The starting design was an antibody Fv set against a mostly helical face of SarZ, an HTH-type transcriptional regulator from Pseudomonadota.

Target: MGISKENSFKYRLLQSCKCFKMRKASRVVTQYYDKKLKPCKIKITQFSILSLLATGESKTLNALSEDLLMDRTTLTRSLDILFKDKLIEKVKVDDARKRIVKLTEKGFKILDQAIPLWREAEEEILDECKKYDFSVI

Starting design: VH: QVQLVQSGAEVKKPGASVKVSCKASGYDFTDYFMHWVRQAPGQGLEWVGWIYPGFIFAFYAQKFRGRVTMTRDTSISTAYMELSRLRSDDTAVYYCAREPRKKKIIYLDYWGRGTLVTVSS VL: QAVLTQPPSVSGAPGQRVTISCTGSSSNTGAINAVHWYQQLPGTAPKLLIYGNNKRPSGVPDRFSGSKSGTSASLAITGLQAEDEADYYCQSSDKSGSAVVFGGGTQLTVL

Predicted starting complex, target first:
């Protein structure tokens, strides 16, 4: 029984796993966008929420969750940060079970500053990804 | 080879909504920003907003926020602009136009022929 | 909000040189963003004429040229021809780079 040699080969096959490659790609892309957005003191997940609210329309948490493919726990944490920073506000509605949010004036100002940084990341990300093997993608 | 084919002319009453379409061909629809620009009769060009079809992201001129919605269907390479609560001063030709992938500058290299929207009683 | 100011009209005889100015407001545009130019023939959609201040897309004759200095840009048309009779628009971005701003347009008449 070749324990060490068989385990080494087995673990190398796991490193080429499609799930690992996709998780690495997501981490690399997320870190790159977060770095570009750092001057605005927001992360790419927060930017994504602000971008959906840029229309000026209010949105339910369910609509945001669906549009972003973001689970409710992650969305709630990001919304809490945006509330604390006063970038979003709650909208009063008759149905208290519905949580509805929209951008504040400060939220629009931050989004305006972030958009050119985000555009720069969009222009650069394919070149950045070439530094890594993302063949599954 | 790039083509932007827009939907036909519309006549609407005040208070109604209109949805204009722009079908793109000859390039990768999801990689390029699409802009909407309108022109009232005898007037200049007015920017309405852009959509990035590769992501669910649209950005509107302040004047139109709350009345305009830009969407897309990537399966048929088509962008849409919907304008609600129409007024007579919304009478205009509505153009879609593509932004090429150039760093740090925004310009519009290909335009649709325009869609005339007439708002009258 | 950024404002781009163009003369409402200019005119010239065939073969002459005309220029069309495009000036940004000092409060909003400064010396910041590239200026682009569009030609709109009567009854047609605008067509890109100049981008990045001075670059011509393929198919645009070299008698069209652009320049920019500070908050002011200029489109020059040499060897003026009858088919140049059109409306001309300058365009740039707002201060943040998120939005598009058009000039008011200039009607060129060929005498």
């Amino acid at each position: 029984m070749g324990i060490s040699k068989e385990n080494s080969f087995k673990y190398r096959l796991l490193q080429s796993c499609k799930c690992f490659k996709m998780r690495k790609a997501s981490r690399v892309v997320t870190q790159y966008y977060d770095k570009k957005l750092k001057p605005c003191k927001i992360k790419i997940t927060q930017f994504s929420i602000l971008s959906l609210l840029a229309t000026g329309e209010s949105k339910t948490l369910n609509a945001l969750s669906e549009d972003l493919l973001m689970d409710r726990t992650t969305l709630t944490r990001s919304l809490d940060i945006l509330f604390k920073d006063k970038l979003i506000e709650k909208v009063k509605v008759d149905d208290a079970r519905k949580r509805i949010v929209k951008l504040t004036e400060k939220g629009f100002k931050i989004l305006d500053q972030a958009i050119p940084l985000w555009r720069e990341a969009e222009e650069e990300i394919l070149d950045e990804c070439k530094k890594y093997d993302f063949s599954v993608i | 080879q790039v083509q932007l084919v827009q939907s036909g002319a519309e006549v609407k009453k005040p208070g109604a909504s209109v949805k204009v379409s722009c079908k793109a061909s000859g390039y990768d629809f999801t990689d390029y920003f699409m802009h909407w620009v309108r022109q009232a009769p005898g007037q200049g060009l007015e920017w309405v907003g852009w959509i990035y079809p590769g992501f669910i992201f649209a950005f509107y001129a302040q004047k139109f926020r709350g009345r305009v919605t830009m969407t897309r269907d990537t399966s048929i390479s088509t962008a849409y602009m919907e304008l609600s609560r129409l007024r007579s001063d919304d009478t205009a030709v509505y153009y879609c136009a593509r932004e090429p992938r150039k760093k740090k500058i925004i310009y519009l290299d290909y335009w649709g022929r325009g869609t005339l929207v007439t708002v009258s009683s | 909000q950024a404002v781009l100011t163009q003369p409402p009209s200019v005119s010239g005889a065939p073969g002459q040189r005309v220029t069309i100015s495009c000036t940004g407001s000092s409060s909003n545009t400064g010396a910041i963003n590239a200026v682009h130019w569009y030609q709109q023939l009567p009854g047609t959609a605008p067509k890109l004429l100049i981008y990045g201040n001075n670059k011509r897309p393929s198919g645009v004759p070299d008698r069209f040229s652009g320049s920019k200095s500070g908050t002011s840009a200029s489109l020059a048309i040499t060897g003026l021809q009858a088919e140049d009779e059109a409306d001309y628009y300058c365009q740039s971005s707002d201060k943040s780079g998120s939005a598009v701003v058009f000039g008011g347009g200039t009607q060129l008449t060929v005498l």

Heavy CDR-H2 covered a hydrophobic patch around target Phe47, Ile115 and Trp118, CDR-H3 met target Arg119 and Glu123, and light CDR-L3 reached target Ile115. Residues are numbered sequentially along each chain. All structures and effects on binding described here are computational predictions, not experimental measurements.

## Mutant 1

Heavy Phe59, resting on target Asp112 and Ile115, became Val, and heavy Glu99, salt-bridged to target Arg119, became Arg. The calculation strongly disfavored the pair and gave no reliable pose. Placing two arginines together probably contributed, and the start remained the incumbent.

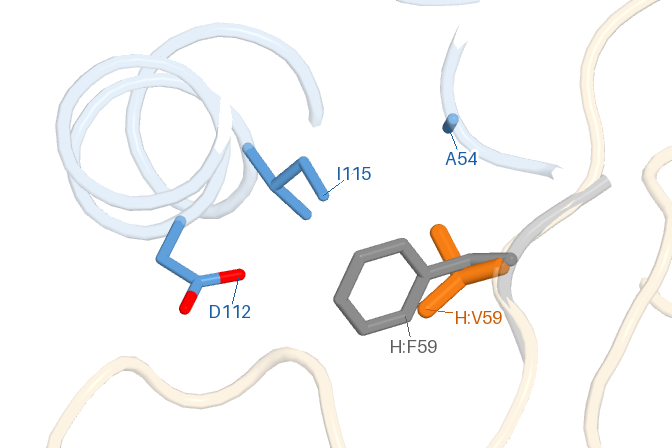
Heavy Phe59 to Val, overlaid on the earlier pose, with the old side chain gray, the new orange, and target Ala54, Asp112 and Ile115 blue. In every panel, a dashed line is a polar contact in that particular model; the discussion ignores those that don't recur across predictions.

## Mutant 2

Heavy Arg101, without a steady partner, became Leu; heavy Lys104, whose backbone hydrogen-bonded to target Glu123, became Asp; and heavy Ile106, against target Arg119, became Thr. The mutant was far inferior by the score. Its placement was uncertain, but Asp may have suited this acidic edge poorly.

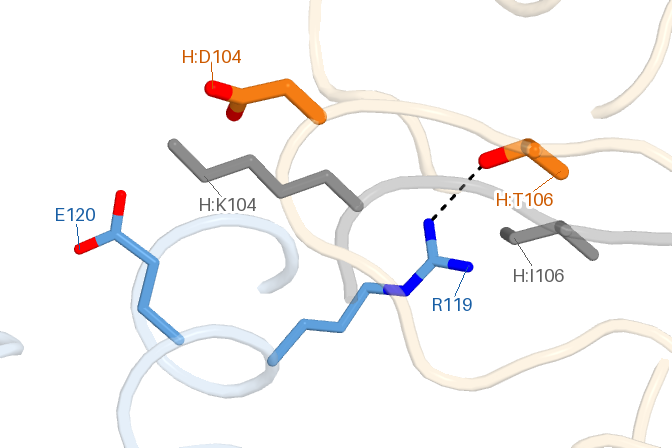
Heavy Lys104 to Asp and Ile106 to Thr, with target Arg119 and Glu120.

## Mutant 3

Heavy Phe33, lying on target Trp118 and Arg119, became Glu. Heavy Ala58 to Leu and light Gly97 to Gln replaced residues grazing target Ala54 and Arg119, respectively. The set was heavily disfavored, with no dependable structure. Losing an aromatic cover for target Trp118 was one plausible cause.

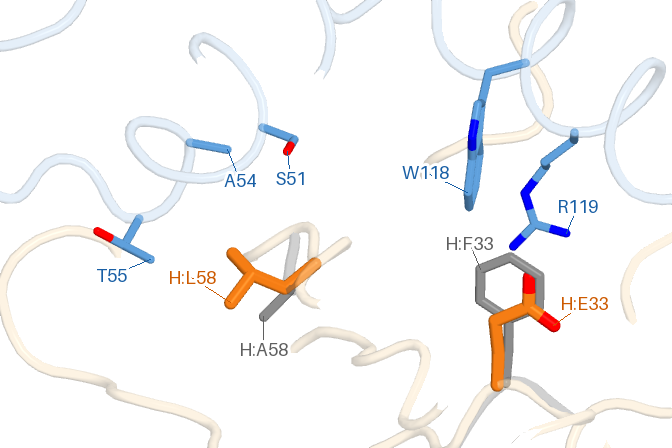
Heavy Phe33 to Glu and Ala58 to Leu on the earlier pose, with target Ala54, Trp118 and Arg119.

## Mutant 4

Heavy Phe55, brushing target Ser48, Ser51 and Leu68, became Thr, while light Ser98, against target Ile115, became Leu. The score was essentially unchanged, and the incumbent stayed. Leu additionally reached target Asp112, Thr made no lasting contact, and neighboring rings shifted partners, so gains and losses may have canceled.

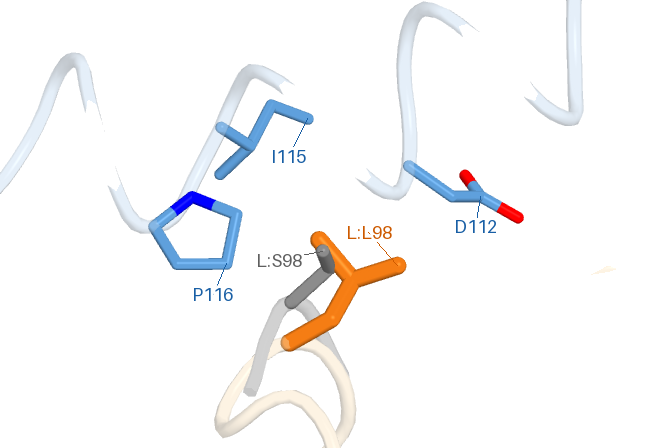
Light Ser98 to Leu, with target Asp112, Ile115 and Pro116.

## Mutant 5

Heavy Ile56, touching target Leu52, became Asn, and heavy Phe57, nestled among target Phe47, Ser51, Ile115 and Trp118, became Tyr. This proved far inferior by the score, and the complex could not be modeled confidently. Both substitutions added polar groups, probably costly to bury in this hydrophobic patch.

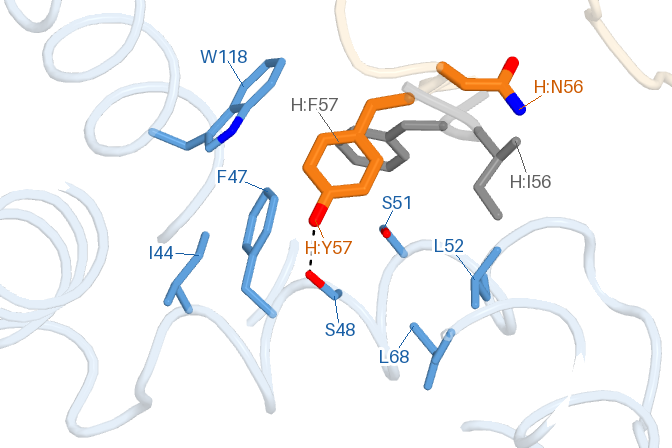
Heavy Ile56 to Asn and Phe57 to Tyr, with target Phe47, Ser51, Leu52 and Trp118.

## Mutant 6

Heavy Tyr52, which lay on target Trp118 and hydrogen-bonded to target Glu122, became Gly. Heavy Phe59 to Asp and Glu99 to Arg replaced the ring on target Asp112 and Ile115 and the partner of target Arg119. The calculation sharply disfavored them. No clear pose emerged, though lost rings and like-charge repulsion were likely liabilities.

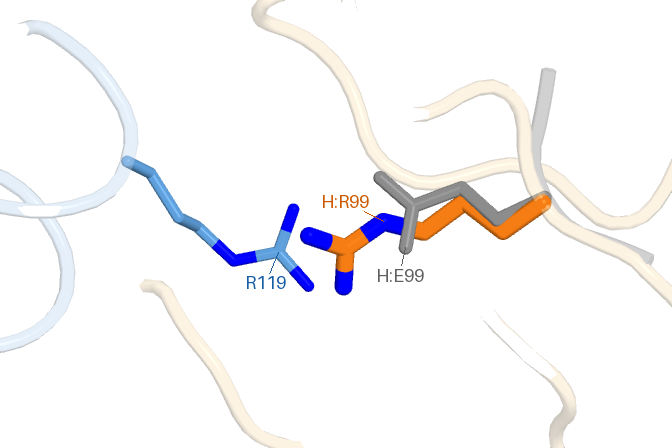
Heavy Glu99 to Arg on the earlier pose, with target Arg119.

## Mutant 7

Heavy Tyr52, on target Trp118 and Glu122, became Phe. Light Ser96, skimming target Asp112 and Pro116, became Asn, and light Ser98, on target Ile115, became Val. Superior by the score, this mutant became the incumbent.

Phe kept its contact with target Trp118, but hydrogen bonds to target Glu122 and Glu123 were lost. Val covered target Asp112 and Ile115, while Asn stayed peripheral. Heavy Phe55 and Phe57 gained packing against target Ser48 and Leu111, respectively, and the heavy Ala58 backbone bonded to target Thr55. Closer seating of CDR-H2 may have outweighed the losses.

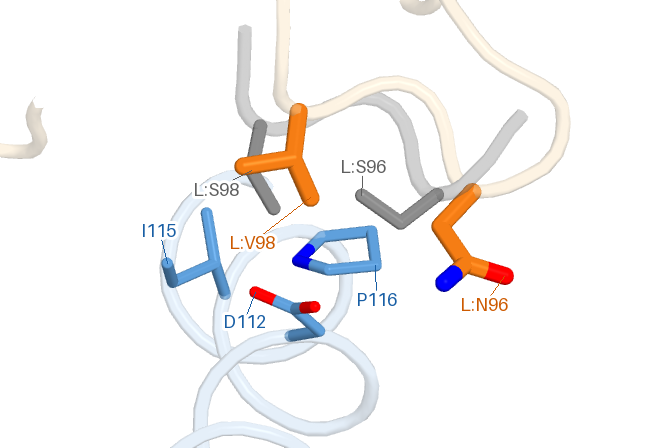
Light Ser96 to Asn and Ser98 to Val, with target Asp112, Ile115 and Pro116.

## Mutant 8

Heavy Phe52, on target Trp118, returned to Tyr; heavy Ala58, bonded to target Thr55, became Gly; and light Val35, outside the interface, became Ile. The calculation disfavored the combination. Tyr regained its bond to target Glu122, but heavy Gly58 and Tyr60 lost theirs to target Thr55. Flexible glycine may have loosened the loop.

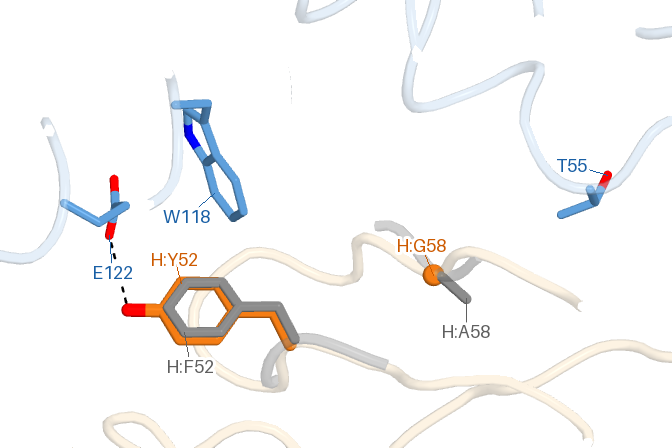
Heavy Phe52 to Tyr and Ala58 to Gly, with target Thr55, Trp118 and Glu122.

## Mutant 9

Heavy Ile56 to Trp, Ala58 to Asn and Glu99 to Lys altered the partners of target Leu52, Thr55 and Arg119, respectively. The result was far inferior by the score and lacked a trustworthy pose. Charge reversal, crowding in CDR-H2, or both could have been responsible.

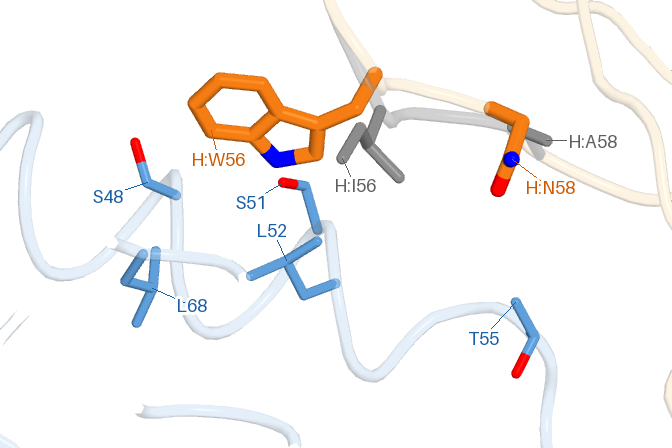
Heavy Ile56 to Trp and Ala58 to Asn, with target Ser51, Leu52 and Thr55.

## Mutant 10

Heavy Phe55, on target Ser48, and heavy Lys104, grazing target Glu120, both became Asn, while heavy Ile106, on target Arg119, became Arg. The calculation strongly disfavored this mutant and left its placement unresolved. Lost nonpolar surface and another positive charge near target Arg119 were plausible reasons.

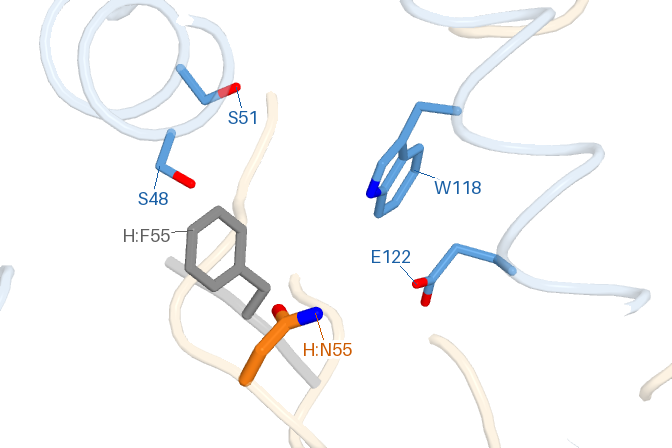
Heavy Phe55 to Asn, with target Ser48, Ser51, Trp118 and Glu122.

## Mutant 11

Heavy Ile56, on target Leu52, became Asn; heavy Lys103, on target Glu123, became Tyr; and light Val98, on target Asp112 and Ile115, became Ile. By the score this was far inferior, with no reliable contacts to explain it. Heavy Asn56, shared with mutant 5, was suspect but never tested alone.

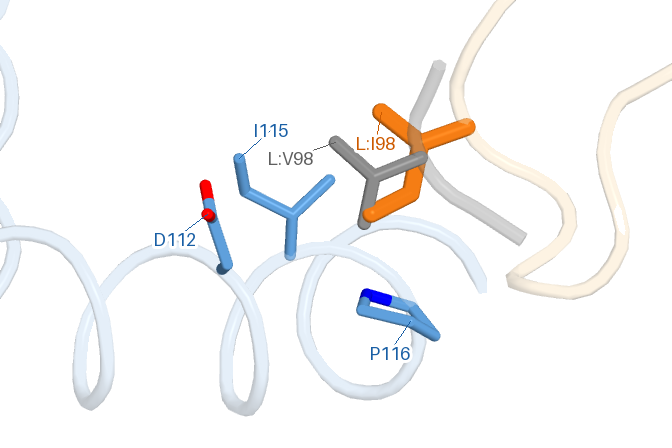
Light Val98 to Ile, with target Asp112, Ile115 and Pro116.

## Mutant 12

Heavy Phe33, on target Trp118 and Arg119, became Tyr. Light Asn96, near target Asp112, returned to Ser, and light Val98, on target Asp112 and Ile115, became Gly. The trio was strongly disfavored and yielded no convincing pose. The added hydroxyl may have fitted poorly, or glycine may have slackened CDR-L3.

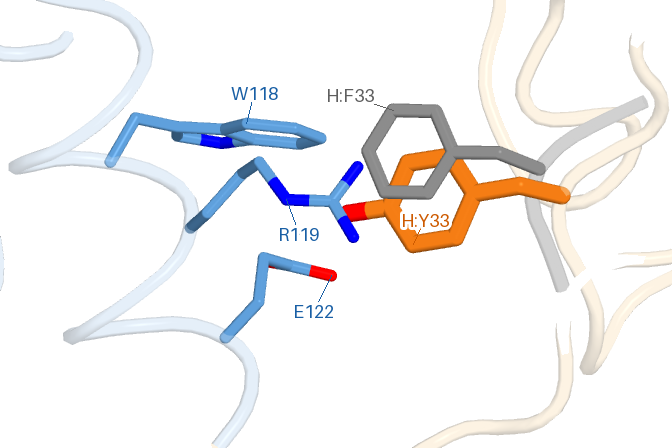
Heavy Phe33 to Tyr, with target Trp118, Arg119 and Glu122.

## Mutant 13

Heavy Phe52, on target Trp118, became Tyr; heavy Ile56, on target Leu52, became Ala; and heavy Lys102, just reaching target Glu123, became Glu. The calculation favored the set, making it the incumbent.

Tyr restored the hydrogen bond to target Glu122, Ala only brushed target Thr55, and Glu remained marginal. The bond may have helped, but it had not sufficed in mutant 8, so the smaller residue at heavy 56 possibly mattered too.

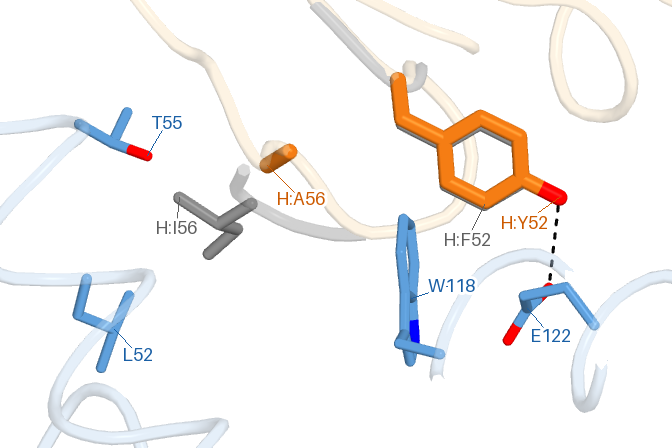
Heavy Phe52 to Tyr and Ile56 to Ala, with target Leu52, Thr55, Trp118 and Glu122.

## Mutant 14

Heavy Leu108, with no steady target contact, became Val. Light Asn96, skimming target Asp112, Gln113 and Pro116, and light Val98, on target Asp112 and Ile115, both became Ser. The calculation was indifferent, and the incumbent stood. Both serines hydrogen-bonded to target Asp112, perhaps only repaying the cost of displacing water.

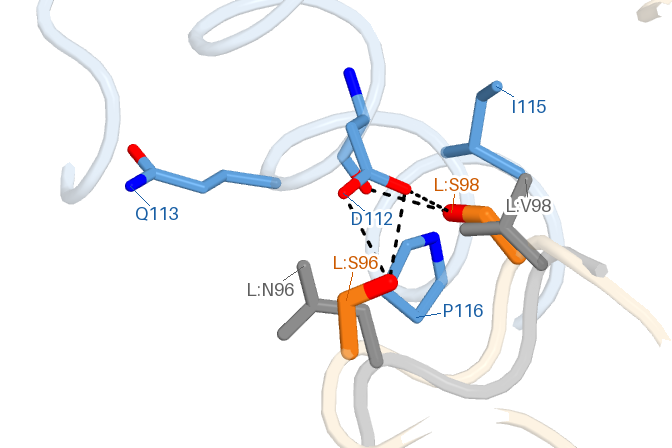
Light Asn96 and Val98 to Ser, with target Asp112, Gln113, Ile115 and Pro116.

## Mutant 15

Heavy Ala56, grazing target Thr55, became Pro, and light Val98, on target Asp112 and Ile115, became Ser. The pair was superior by the score and was kept.

Ser hydrogen-bonded to target Asp112 while still touching target Ile115, and Pro lightly met target Leu52 and Thr55. Heavy Phe55 gained packing on target Ser51, as did heavy Phe59 on target Asp112. Proline may have steadied CDR-H2, though neither substitution was isolated.

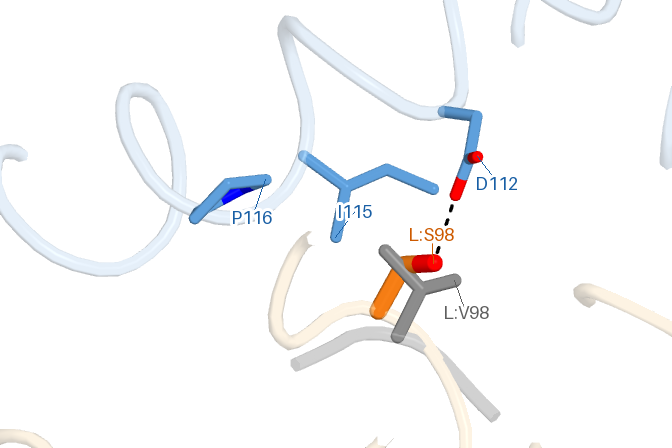
Light Val98 to Ser, with target Asp112, Ile115 and Pro116.

## What the predictions favor

Mutant 15 was the best design, far superior to the start by the score. It carried heavy Ile56 to Pro, heavy Lys102 to Glu and light Ser96 to Asn.

Final design: VH: QVQLVQSGAEVKKPGASVKVSCKASGYDFTDYFMHWVRQAPGQGLEWVGWIYPGFPFAFYAQKFRGRVTMTRDTSISTAYMELSRLRSDDTAVYYCAREPREKKIIYLDYWGRGTLVTVSS VL: QAVLTQPPSVSGAPGQRVTISCTGSSSNTGAINAVHWYQQLPGTAPKLLIYGNNKRPSGVPDRFSGSKSGTSASLAITGLQAEDEADYYCQSSDKNGSAVVFGGGTQLTVL

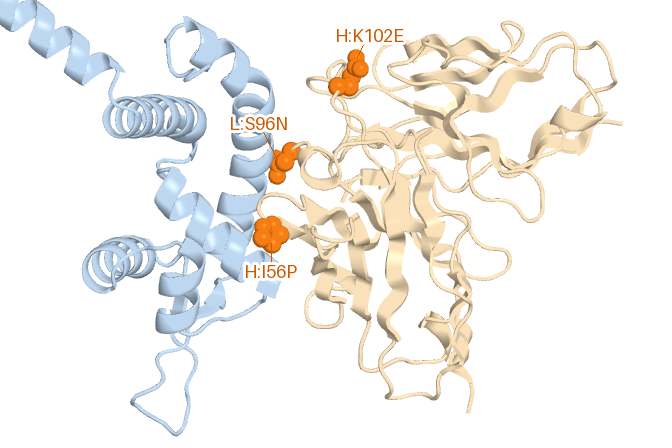
The final complex, with the target pale blue, the binder pale orange and side chains differing from the start as orange spheres.

The predictions favor aromatic side chains at heavy 33, 50, 52, 55, 57 and 59, covering the surface around target Phe47, Ile115 and Trp118. Polar partners surround this core: heavy Glu99 for target Arg119, heavy Tyr52 for target Glu122, heavy Arg65 for target Glu105, heavy Tyr60 and the Ala58 backbone for target Thr55, and light Asn96 and Ser98 for target Asp112. Compact Pro or Ala appears to suit heavy 56, and nonpolar Ile heavy 106.

Because substitutions came in groups, the cautions are inferences. The predictions argue against positive charge facing target Arg119, removing the rings at heavy 33, 57 or 59 or making them more polar, Asn or Trp at heavy 56, and replacing heavy Ala58.